# Side-chain changes in an antibody Fv against a DUF2845 domain-containing protein

The target is a DUF2845 domain-containing protein: MMKTTLLAALLLLASLAQASSTLRCGSELISLGDSAWEVLRKCGEPVNQSQLGLKLQRDEYGLRYDVGVEEWIYGPRNGMYHILRFEGGRLRDIRSERNL

The starting Fv, numbered sequentially along each chain: VH: QITLKESGPTLVKPTQTLTLTCTFSGFSLSRVSVLVSWIRQPPGKALEWLASILGEFDNSNNPSLKSRLTVTKDTSKNQVVLTMTNMDPVDTATYYCARGIVGRHYGNTIDIWGQGTLVTVSS VL: DIQMTQSPSSLSTSVGDRVTITCRASQDISNYLAWYQQKPGKAPKLLIYAASRLASGVASRFSGSGSGTDFTFTISSLQPEDVATYFCQQGWSETLTFGQGTKLEIK

The two are predicted to dock like this:
């Protein structure tokens, strides 16, 4: 029995993701909690956007409602991509990765 | 190439709900920087902003009217819908839908207006 | 909200005259100001964005200037087809606000 070396070797490029609470866009700074509008005004249009679906949230009375989850990608800038996650139009996560 | 067209009733009775649809062609409503706004102009009067929707996120409503206004988006139909409850004769106006691209160079500038539709509220 | 105060409210002048319209914002809006032309019975048309940039296809007799709170719109030589209402719009905030308009007529 001969090995048929099916090297579907996906070269998994290791990416180092770094989380942060802020991101600089030129002279402007965005922070977690900023609105999508503020991010667009400060950083401009992302190079990629993806809808990630809905996330269930609860109001202060315990009533459930859905919010949209969206991911925006900026870069590359100095070899880095910046991945922004929005929930209900608010910036909730900033990650920086060398490879996507 | 890019066009916006308002559609809906032109005559509404007091207390009824107005529903207007804005249909877009020549661009995609899924782009996150696309701001769609509803703006009205009573005869001979200034423009009044009603509400906006940005991407898939959230509505911004004129605070003086916010309990009466709902804006929804259907990207599969390339449409944005305004619903305004409890219409009154003072709401008689030309209603416009309008598009802007939010960005560092433009802010919230409207670059394309629909043709407008006159809505008359009377008995 | 950011209030936009526009002056004058109306203006009657002659073909070939220089026209100046001003707009003042209630707070600093940087250069995020647009000017629109609205002819009777028509939708508004964008003329100037970012305070001073001419929109595509707009005649060069139209111009804008200013930053911060004080903005000026100019028609260098009025033409008959320029009869319209002109208004400013601040693009700084998520809520949109407009000047009340300037009705321009030919004597």
């Amino acid at each position: 029995m001969m090995k048929t070396t099916l090297l579907a070797a996906l070269l998994l490029l290791a990416s180092l993701a770094q989380a942060s609470s802020t991101l600089r866009c030129g002279s402007e700074l965005i922070s977690l909690g900023d609105s999508a509008w503020e991010v667009l005004r400060k950083c401009g249009e992302p190079v990629n956007q993806s809808q990630l679906g809905l996330k269930l949230q609860r109001d202060e009375y315990g009533l459930r409602y859905d919010v949209g989850v969206e991911e925006w990608i900026y870069g590359p800038r100095n070899g880095m991509y910046h991945i922004l996650r929005f929930e209900g139009g608010r910036l909730r996560d900033i990650r920086s990765e060398r490879n996507l | 190439q890019i066009t916006l067209k308002e559609s809906g009733p032109t005559l509404v009775k007091p207390t009824q709900t107005l529903t207007l649809t804005c249909t877009f062609s020549g661009f995609s409503l899924s782009r996150v920087s696309v701001l769609v706004s509803w703006i009205r102009q009573p005869p001979g009067k200034a423009l009044e902003w009603l509400a906006s929707i940005l991407g898939e996120f959230d509505n911004s409503n004129n605070p003086s009217l916010k309990s009466r206004l709902t804006v929804t988006k259907d990207t599969s139909k390339n449409q944005v819908v305004l619903t305004m409850t409890n219409m009154d004769p003072v709401d008689t106006a030309t209603y416009y839908c309008a598009r802007g691209i939010v960005g560092r160079h433009y802010g919230n500038t409207i670059d394309i207006w629909g043709q407008g539709t006159l809505v008359t509220v009377s008995s | 909200d950011i209030q936009m105060t526009q002056s004058p409210s109306s203006l009657s002048t002659s073909v070939g005259d220089r026209v100046t319209i001003t707009c003042r914002a209630s707070q600093d809006i940087s250069n995020y100001l647009a000017w629109y032309q609205q002819k009777p019975g028509k939708a508004p048309k964008l003329l100037i964005y970012a305070a001073s940039r001419l929109a595509s296809g707009v005649a060069s007799r139209f111009s804008g200037s200013g930053s911060g709170t004080d903005f000026t719109f100019t028609i260098s030589s009025l033409q008959p087809e320029d009869v319209a209402t002109y208004f400013c719009q601040q693009g700084w905030s998520e809520t949109l606000t407009f000047g009340q308009g300037t009705k321009l007529e030919i004597k």

Nothing here is measured in a lab; the structures and the effect of each change are computed predictions.

1. This variant combines heavy-chain Arg31His and Phe57Tyr. In the starting design, our first reference, Arg31 in CDR-H1 forms a salt bridge with target Glu45, while Phe57 in CDR-H2 lies against target Glu70, Phe86, Gly88 and Gly89. After these changes, the binder is predicted to hold the target more loosely than the reference does. No reliable pose emerges. Mostly uncharged histidine is probably a poor partner for Glu45, but the two effects cannot be separated. Neither change is kept.

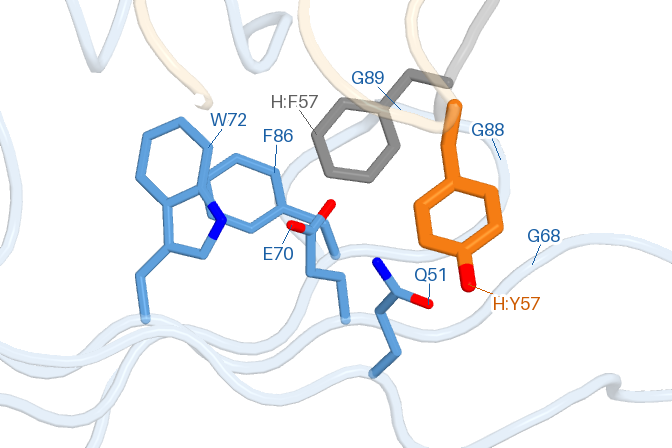
Heavy-chain Phe57Tyr, with the old side chain gray, the new one orange, and target residues including Glu70, Trp72 and Phe86 blue. In every panel, a dashed line is a polar contact in that particular model; the description keeps to bonds found in a majority of the models.

2. Heavy-chain Leu35Phe enlarges a CDR-H1 residue that has no consistent contact with the target. The predicted effect on binding is strongly favorable, and this variant becomes the reference. Phe35 reaches target Trp37, suggesting that the ring fills space leucine leaves open. Elsewhere in the heavy chain, Ser52 now meets Trp37, Val102 meets target Arg41, and Arg104 hydrogen-bonds to the backbone of target Lys42. The backbones of heavy-chain Ser30 and Val32 give up their hydrogen bonds to target Gln49.

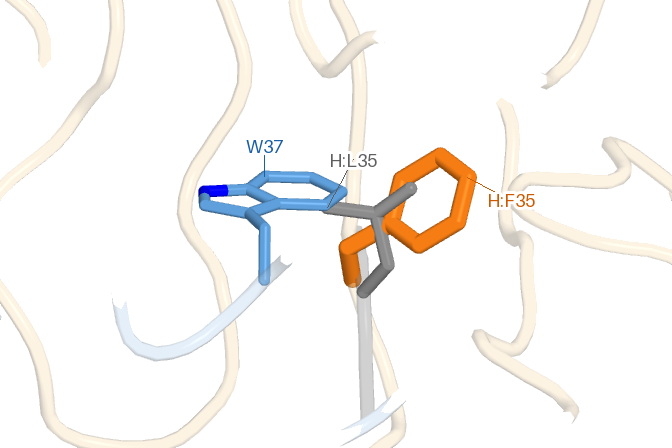
Heavy-chain Leu35Phe beside target Trp37.

3. Heavy-chain Arg31Thr comes with light-chain Trp92Tyr. Arg31 pairs with target Glu45, and Trp92 in CDR-L3 holds target Arg41 through packing and a backbone hydrogen bond. Owing to these changes, the modelled complex weakens, so the reference stands. Tyr92 preserves both interactions, whereas Thr31 only grazes Glu45 and heavy-chain Ser33 leaves target Leu40. The missing salt bridge is a plausible cause, though the smaller light-chain ring may also contribute.

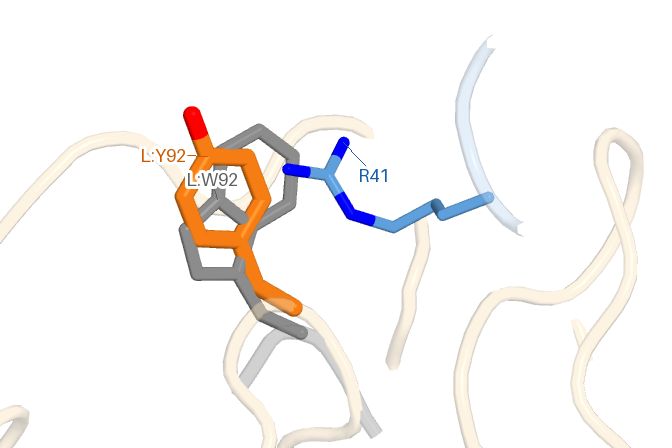
Light-chain Trp92Tyr beside target Arg41.

4. Heavy-chain Val32Pro alters a CDR-H1 residue resting against target Pro46, Gln49 and Trp72. In the prediction, it appears to compromise binding and is dropped. Proline touches the same residues, so its own contacts do not explain the result. Neighboring Ser33 loses contact with target Leu40, which may mean that proline's constrained backbone disturbs the loop.

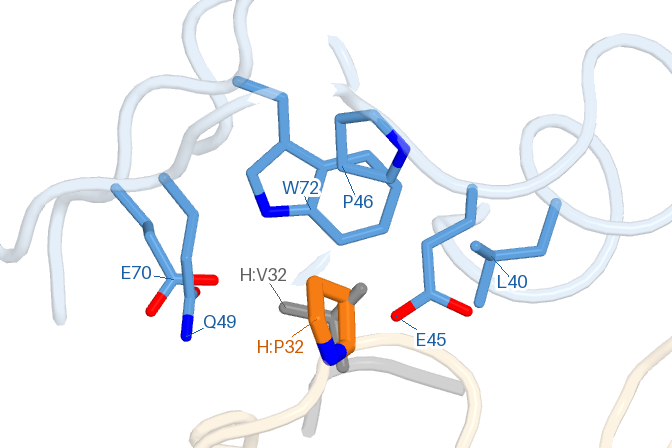
Heavy-chain Val32Pro among target residues including Pro46, Gln49 and Trp72.

5. Heavy-chain Arg31Lys and Phe35Asn replace the partners of target Glu45 and Trp37, respectively. The pair seems to hurt predicted binding badly, and the reference stays. The Fv cannot be placed reliably on the target. Lysine retains the charge while asparagine removes an aromatic surface, so I suspect position 35, although this variant does not isolate it.

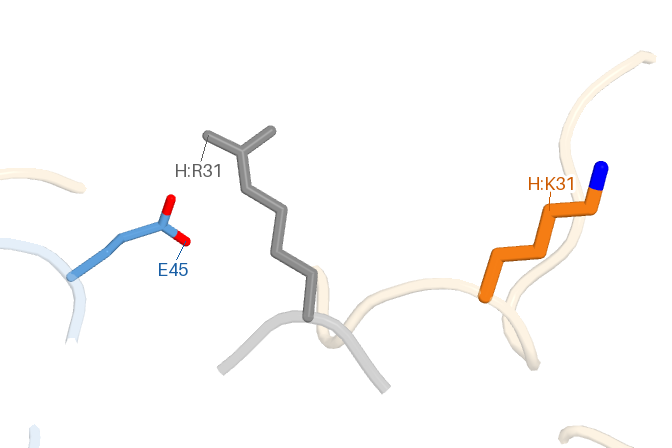
Heavy-chain Arg31Lys near target Glu45, with the variant overlaid on the reference pose.

6. Heavy-chain Val102Glu puts a charge in CDR-H3, where valine sits against target Trp37, Leu40 and Arg41. This variant is predicted to bind far worse and is discarded. There is no dependable pose to inspect. Although Arg41 looks like a salt-bridge partner, the site probably presents mostly nonpolar surface, where stripping water from a carboxylate would be costly.

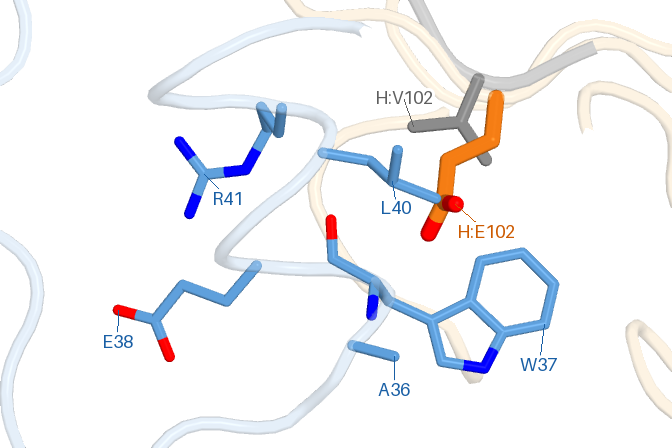
Heavy-chain Val102Glu overlaid on the reference pose, near target Trp37, Leu40 and Arg41.

7. Heavy-chain Arg104Lys changes a CDR-H3 residue that runs along target Lys42, Cys43 and Gly44 and hydrogen-bonds to the Lys42 backbone. Afterwards, the binder is expected to hold on about as tightly as the reference, which keeps its place. Lysine retains only the packing against Lys42. The hydrogen bond therefore seems dispensable, at least when the side chain remains long and positive.

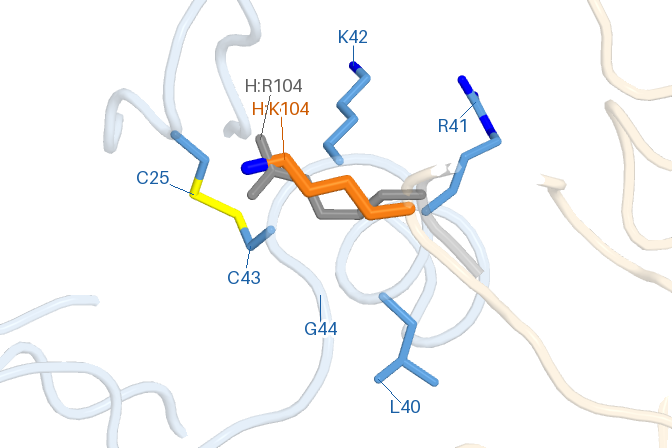
Heavy-chain Arg104Lys alongside target Lys42, Cys43 and Gly44.

8. Heavy-chain Asp58Gln removes a charge from a CDR-H2 position that just brushes target Gly88. The computed effect on binding is neutral, and Asp58 stays. Glutamine reaches target Ala36 and Gly89 and hydrogen-bonds to target Glu70. Heavy-chain Ser60 also picks up target Trp37, while heavy-chain Glu56 loses target Gln51. The added contacts bring no evident benefit, perhaps because ordering a longer polar side chain has its own cost.

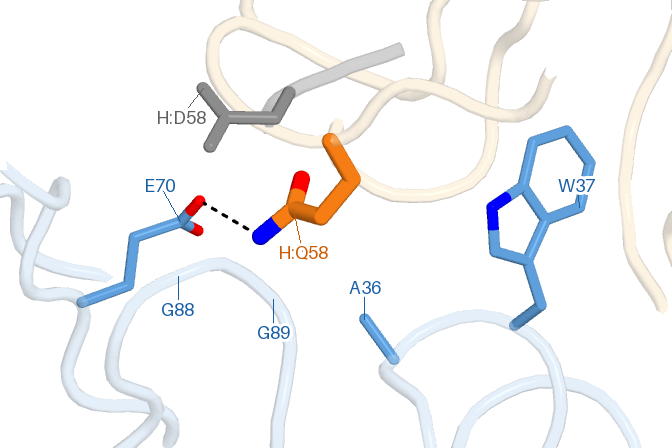
Heavy-chain Asp58Gln with target Ala36, Glu70, Gly88 and Gly89.

9. Heavy-chain Ser52Gly removes a small CDR-H2 side chain that abuts target Trp37. With this change the predicted complex weakens greatly, so serine is retained. Glycine hardly reaches Trp37, and heavy-chain Ser33 loses target Leu40, although the heavy-chain Val32 backbone regains its hydrogen bond to target Gln49. A gap beside the indole and a more flexible backbone could both contribute.

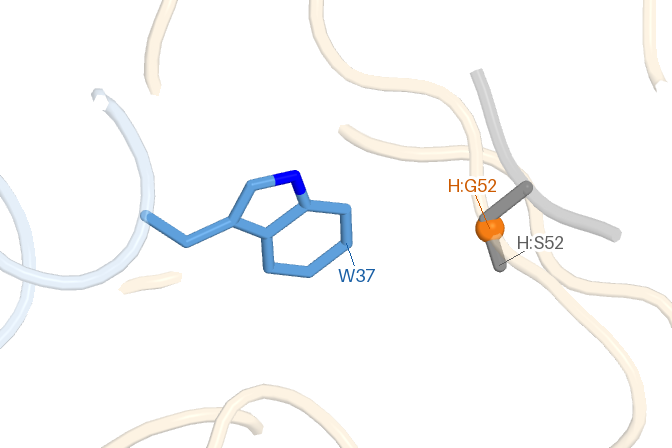
Heavy-chain Ser52Gly beside target Trp37.

10. Light-chain Tyr32Asp replaces the CDR-L1 ring that lies against target Arg41. As modelled, it appears to compromise binding and is not carried forward. Aspartate makes only marginal contact with the arginine. The likely lesson is that an opposite charge on so short a side chain cannot replace the broad surface of a ring.

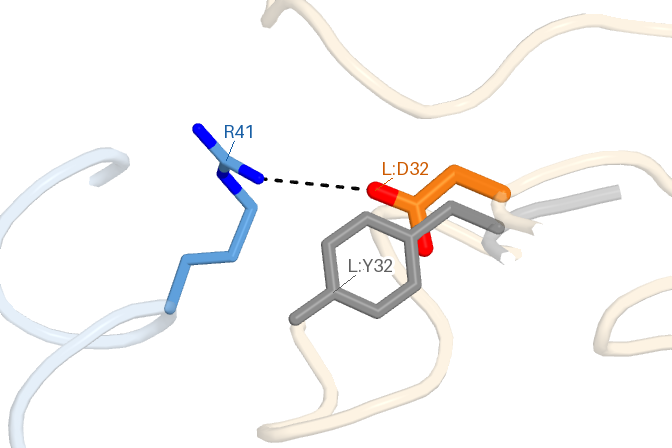
Light-chain Tyr32Asp beside target Arg41.

11. Heavy-chain Arg104Val puts a short, branched residue where arginine spans target Lys42 to Gly44. The change seems to hurt predicted binding severely and is rejected. Valine still touches Lys42 and Cys43 but loses Gly44 and the hydrogen bond. Lysine loses those too without a penalty, so length or positive charge is the likelier requirement.

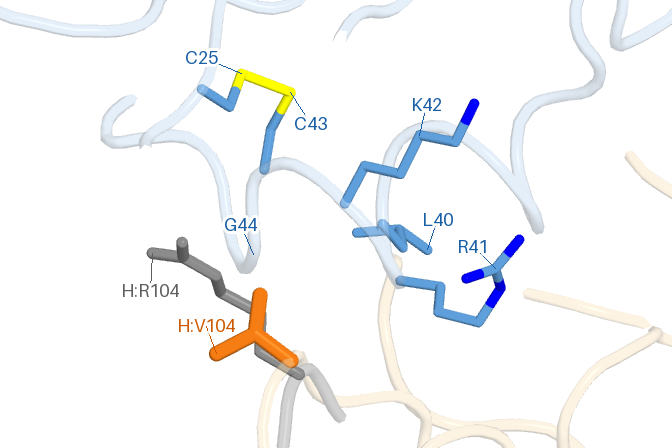
Heavy-chain Arg104Val alongside target Lys42, Cys43 and Gly44.

12. Heavy-chain Phe35Tyr adds a hydroxyl to the ring that meets target Trp37. The variant is computed to bind far worse, and Phe35 remains. No trustworthy pose shows why. My reading is that phenylalanine fits a snug, nonpolar space with neither room nor a hydrogen-bond partner for the hydroxyl.

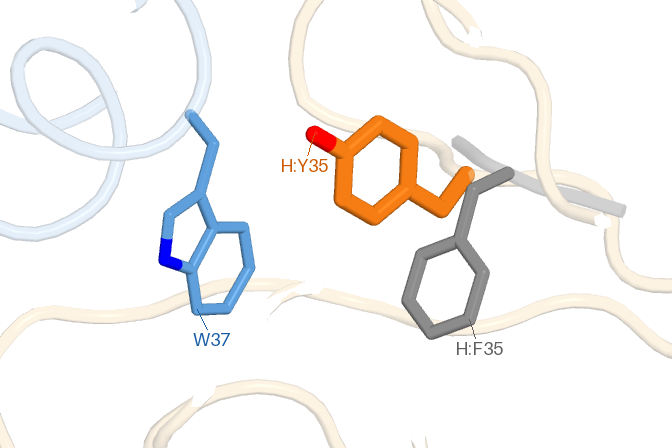
Heavy-chain Phe35Tyr with target Trp37.

13. Heavy-chain Phe57Met and Arg104Met come together. In the reference, Phe57 contacts target Ala36, Glu70, Trp72, Phe86 and Gly89, and Arg104 follows target Lys42 to Gly44. After both changes, the predicted grip is far looser, and neither is kept. Both methionines leave those sites: Met57 skims target Tyr65, and Met104 only brushes target Trp37, Leu40, Arg41 and Glu45. Losing a ring and a charge together may unseat the Fv, but their shares are unknown.

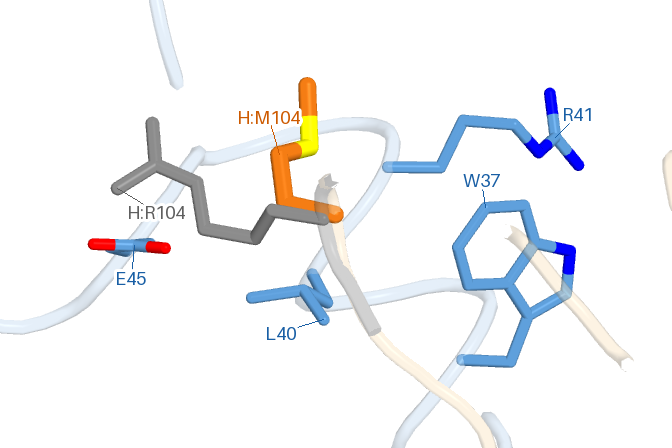
Heavy-chain Arg104Met near target Trp37, Leu40, Arg41 and Glu45, with the reference overlaid on the variant's pose.

14. Heavy-chain Leu54Ile moves the branch point of a CDR-H2 side chain nestled against Ala36, Trp37 and Leu40 of the target helix. The predicted effect is strongly detrimental, leaving the reference unchanged. Isoleucine keeps only Trp37, and heavy-chain Ser33 also loses Leu40. Since the isomers are similarly hydrophobic, branching next to the backbone probably gives the poorer fit.

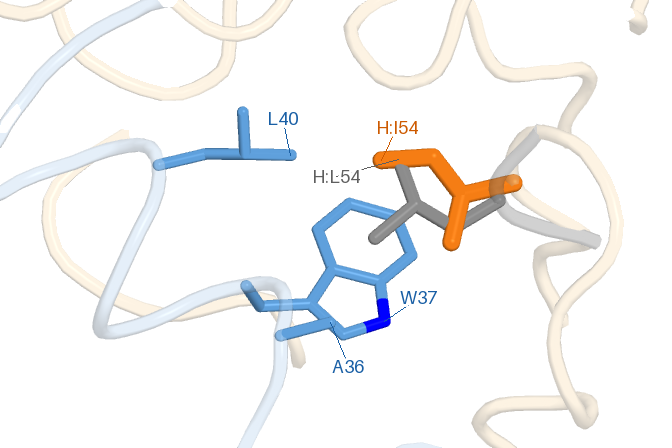
Heavy-chain Leu54Ile with target Ala36, Trp37 and Leu40.

15. Heavy-chain Leu54Arg and Phe57Tyr replace the leucine on that helix and the ring beside target Glu70, Trp72 and Phe86. Owing to the pair, the modelled complex strengthens, and this variant becomes the reference. Arg54 lies against target Trp37 and Trp72 and forms a salt bridge with Glu70, while Tyr57 moves to the target's Leu54 and Gly68. Heavy-chain Asp58 gains a hydrogen bond to Trp37 but sits near the like-charged Glu70, and heavy-chain Val102 and Asn108 stop packing against Trp37. Arginine plausibly supplies both packing and a matching charge, but neither change is tested alone.

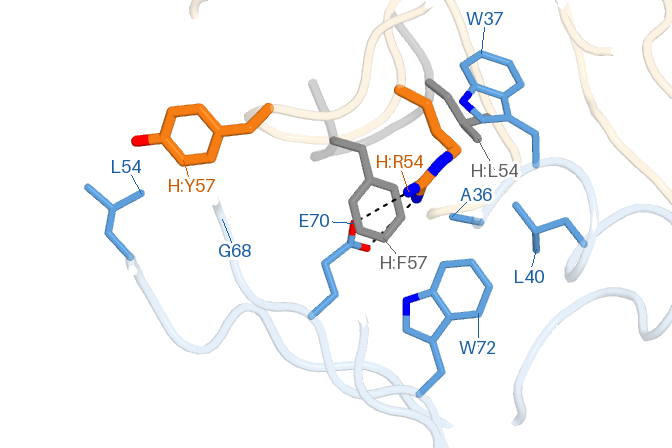
Heavy-chain Leu54Arg and Phe57Tyr with target Trp37, Leu54, Gly68, Glu70 and Trp72.

16. Heavy-chain Ser33Gly removes the CDR-H1 side chain that hydrogen-bonds to target Glu45. It appears to compromise predicted binding severely and is dropped. Glycine makes no lasting contact, and the Fv shifts. Heavy-chain Arg31 loses its salt bridge to Glu45, and Val32 leaves target Pro46 and Trp72. Heavy-chain Val102 and light-chain Tyr32 and Trp92 pick up target Trp37 without making up the loss. Serine probably holds CDR-H1 in register.

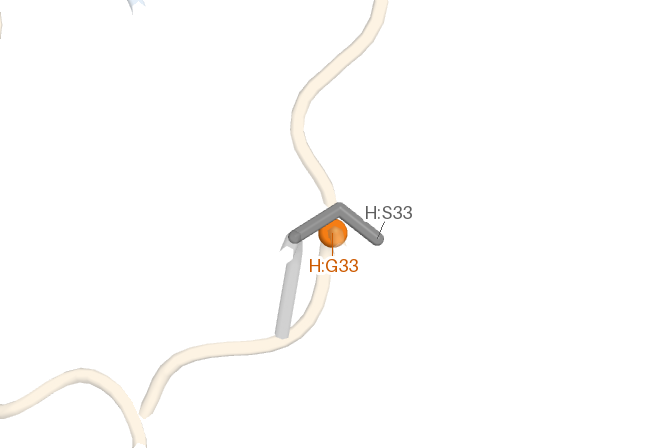
Heavy-chain Ser33Gly, with the reference overlaid on the variant's pose.

17. Heavy-chain Asp58Ile accompanies light-chain Glu94Trp in CDR-L3. Both acids touch target Trp37; Asp58 hydrogen-bonds to it while sitting near target Glu70, and Glu94 hydrogen-bonds to target Ser35. The changes seem to hurt greatly in the prediction, and neither is adopted. No convincing pose forms. Lost hydrogen bonds and added bulk may outweigh any relief of charge repulsion, though neither change can be singled out.

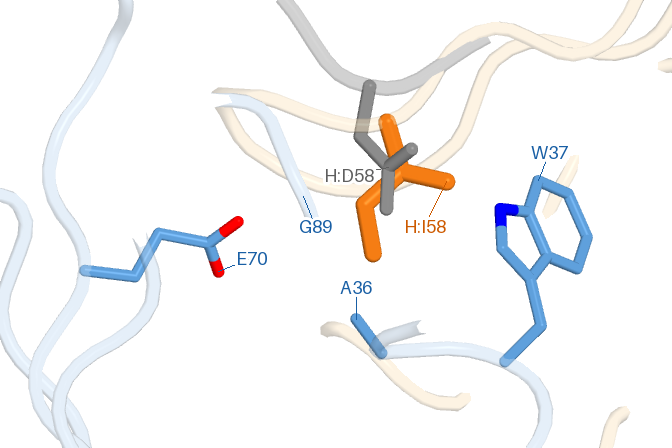
Heavy-chain Asp58Ile overlaid on the reference pose, near target Ala36, Trp37, Glu70 and Gly89.

The best design overall is variant 15, carrying heavy-chain Leu35Phe, Leu54Arg and Phe57Tyr. It has a confidently modelled interface and is predicted to bind far better than the start.

Its sequence: VH: QITLKESGPTLVKPTQTLTLTCTFSGFSLSRVSVFVSWIRQPPGKALEWLASIRGEYDNSNNPSLKSRLTVTKDTSKNQVVLTMTNMDPVDTATYYCARGIVGRHYGNTIDIWGQGTLVTVSS VL: DIQMTQSPSSLSTSVGDRVTITCRASQDISNYLAWYQQKPGKAPKLLIYAASRLASGVASRFSGSGSGTDFTFTISSLQPEDVATYFCQQGWSETLTFGQGTKLEIK

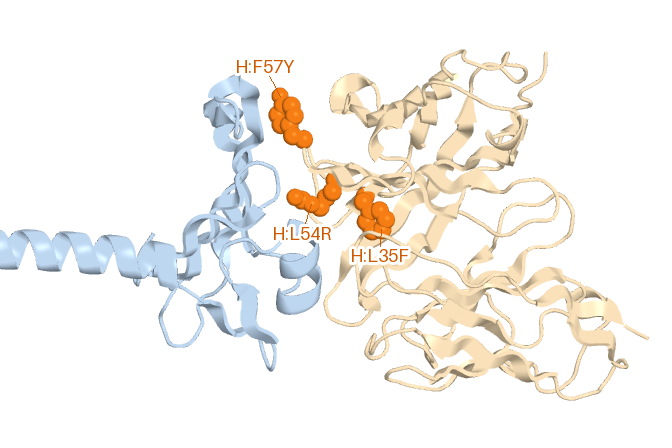
The whole final complex, with the target pale blue, the binder pale orange, and side chains that differ from the start as orange spheres.

The predictions favor a close fit around target Trp37, with phenylalanine at heavy-chain 35 and serine at 52. They also favor heavy-chain Arg54 together with Tyr57, the arginine bridging to target Glu70. Heavy-chain Asp58 and light-chain Glu94 supply hydrogen bonds in this region and are best not both made hydrophobic.

Around target Glu45, the preference is for heavy-chain Ser33, Val32 and probably Arg31. Target Arg41 is best met by nonpolar heavy-chain Val102 and the rings of light-chain Tyr32 and Trp92, and the stretch around target Lys42 by a long, positive residue at heavy-chain 104.

In the heavy chain, the predictions argue against glycine at 33 or 52, proline at 32, tyrosine at 35, and beta-branched residues at 54 or 104. They also disfavor acids at heavy-chain 102 and light-chain 32, where packing against target Arg41 seems to matter more than matching its charge.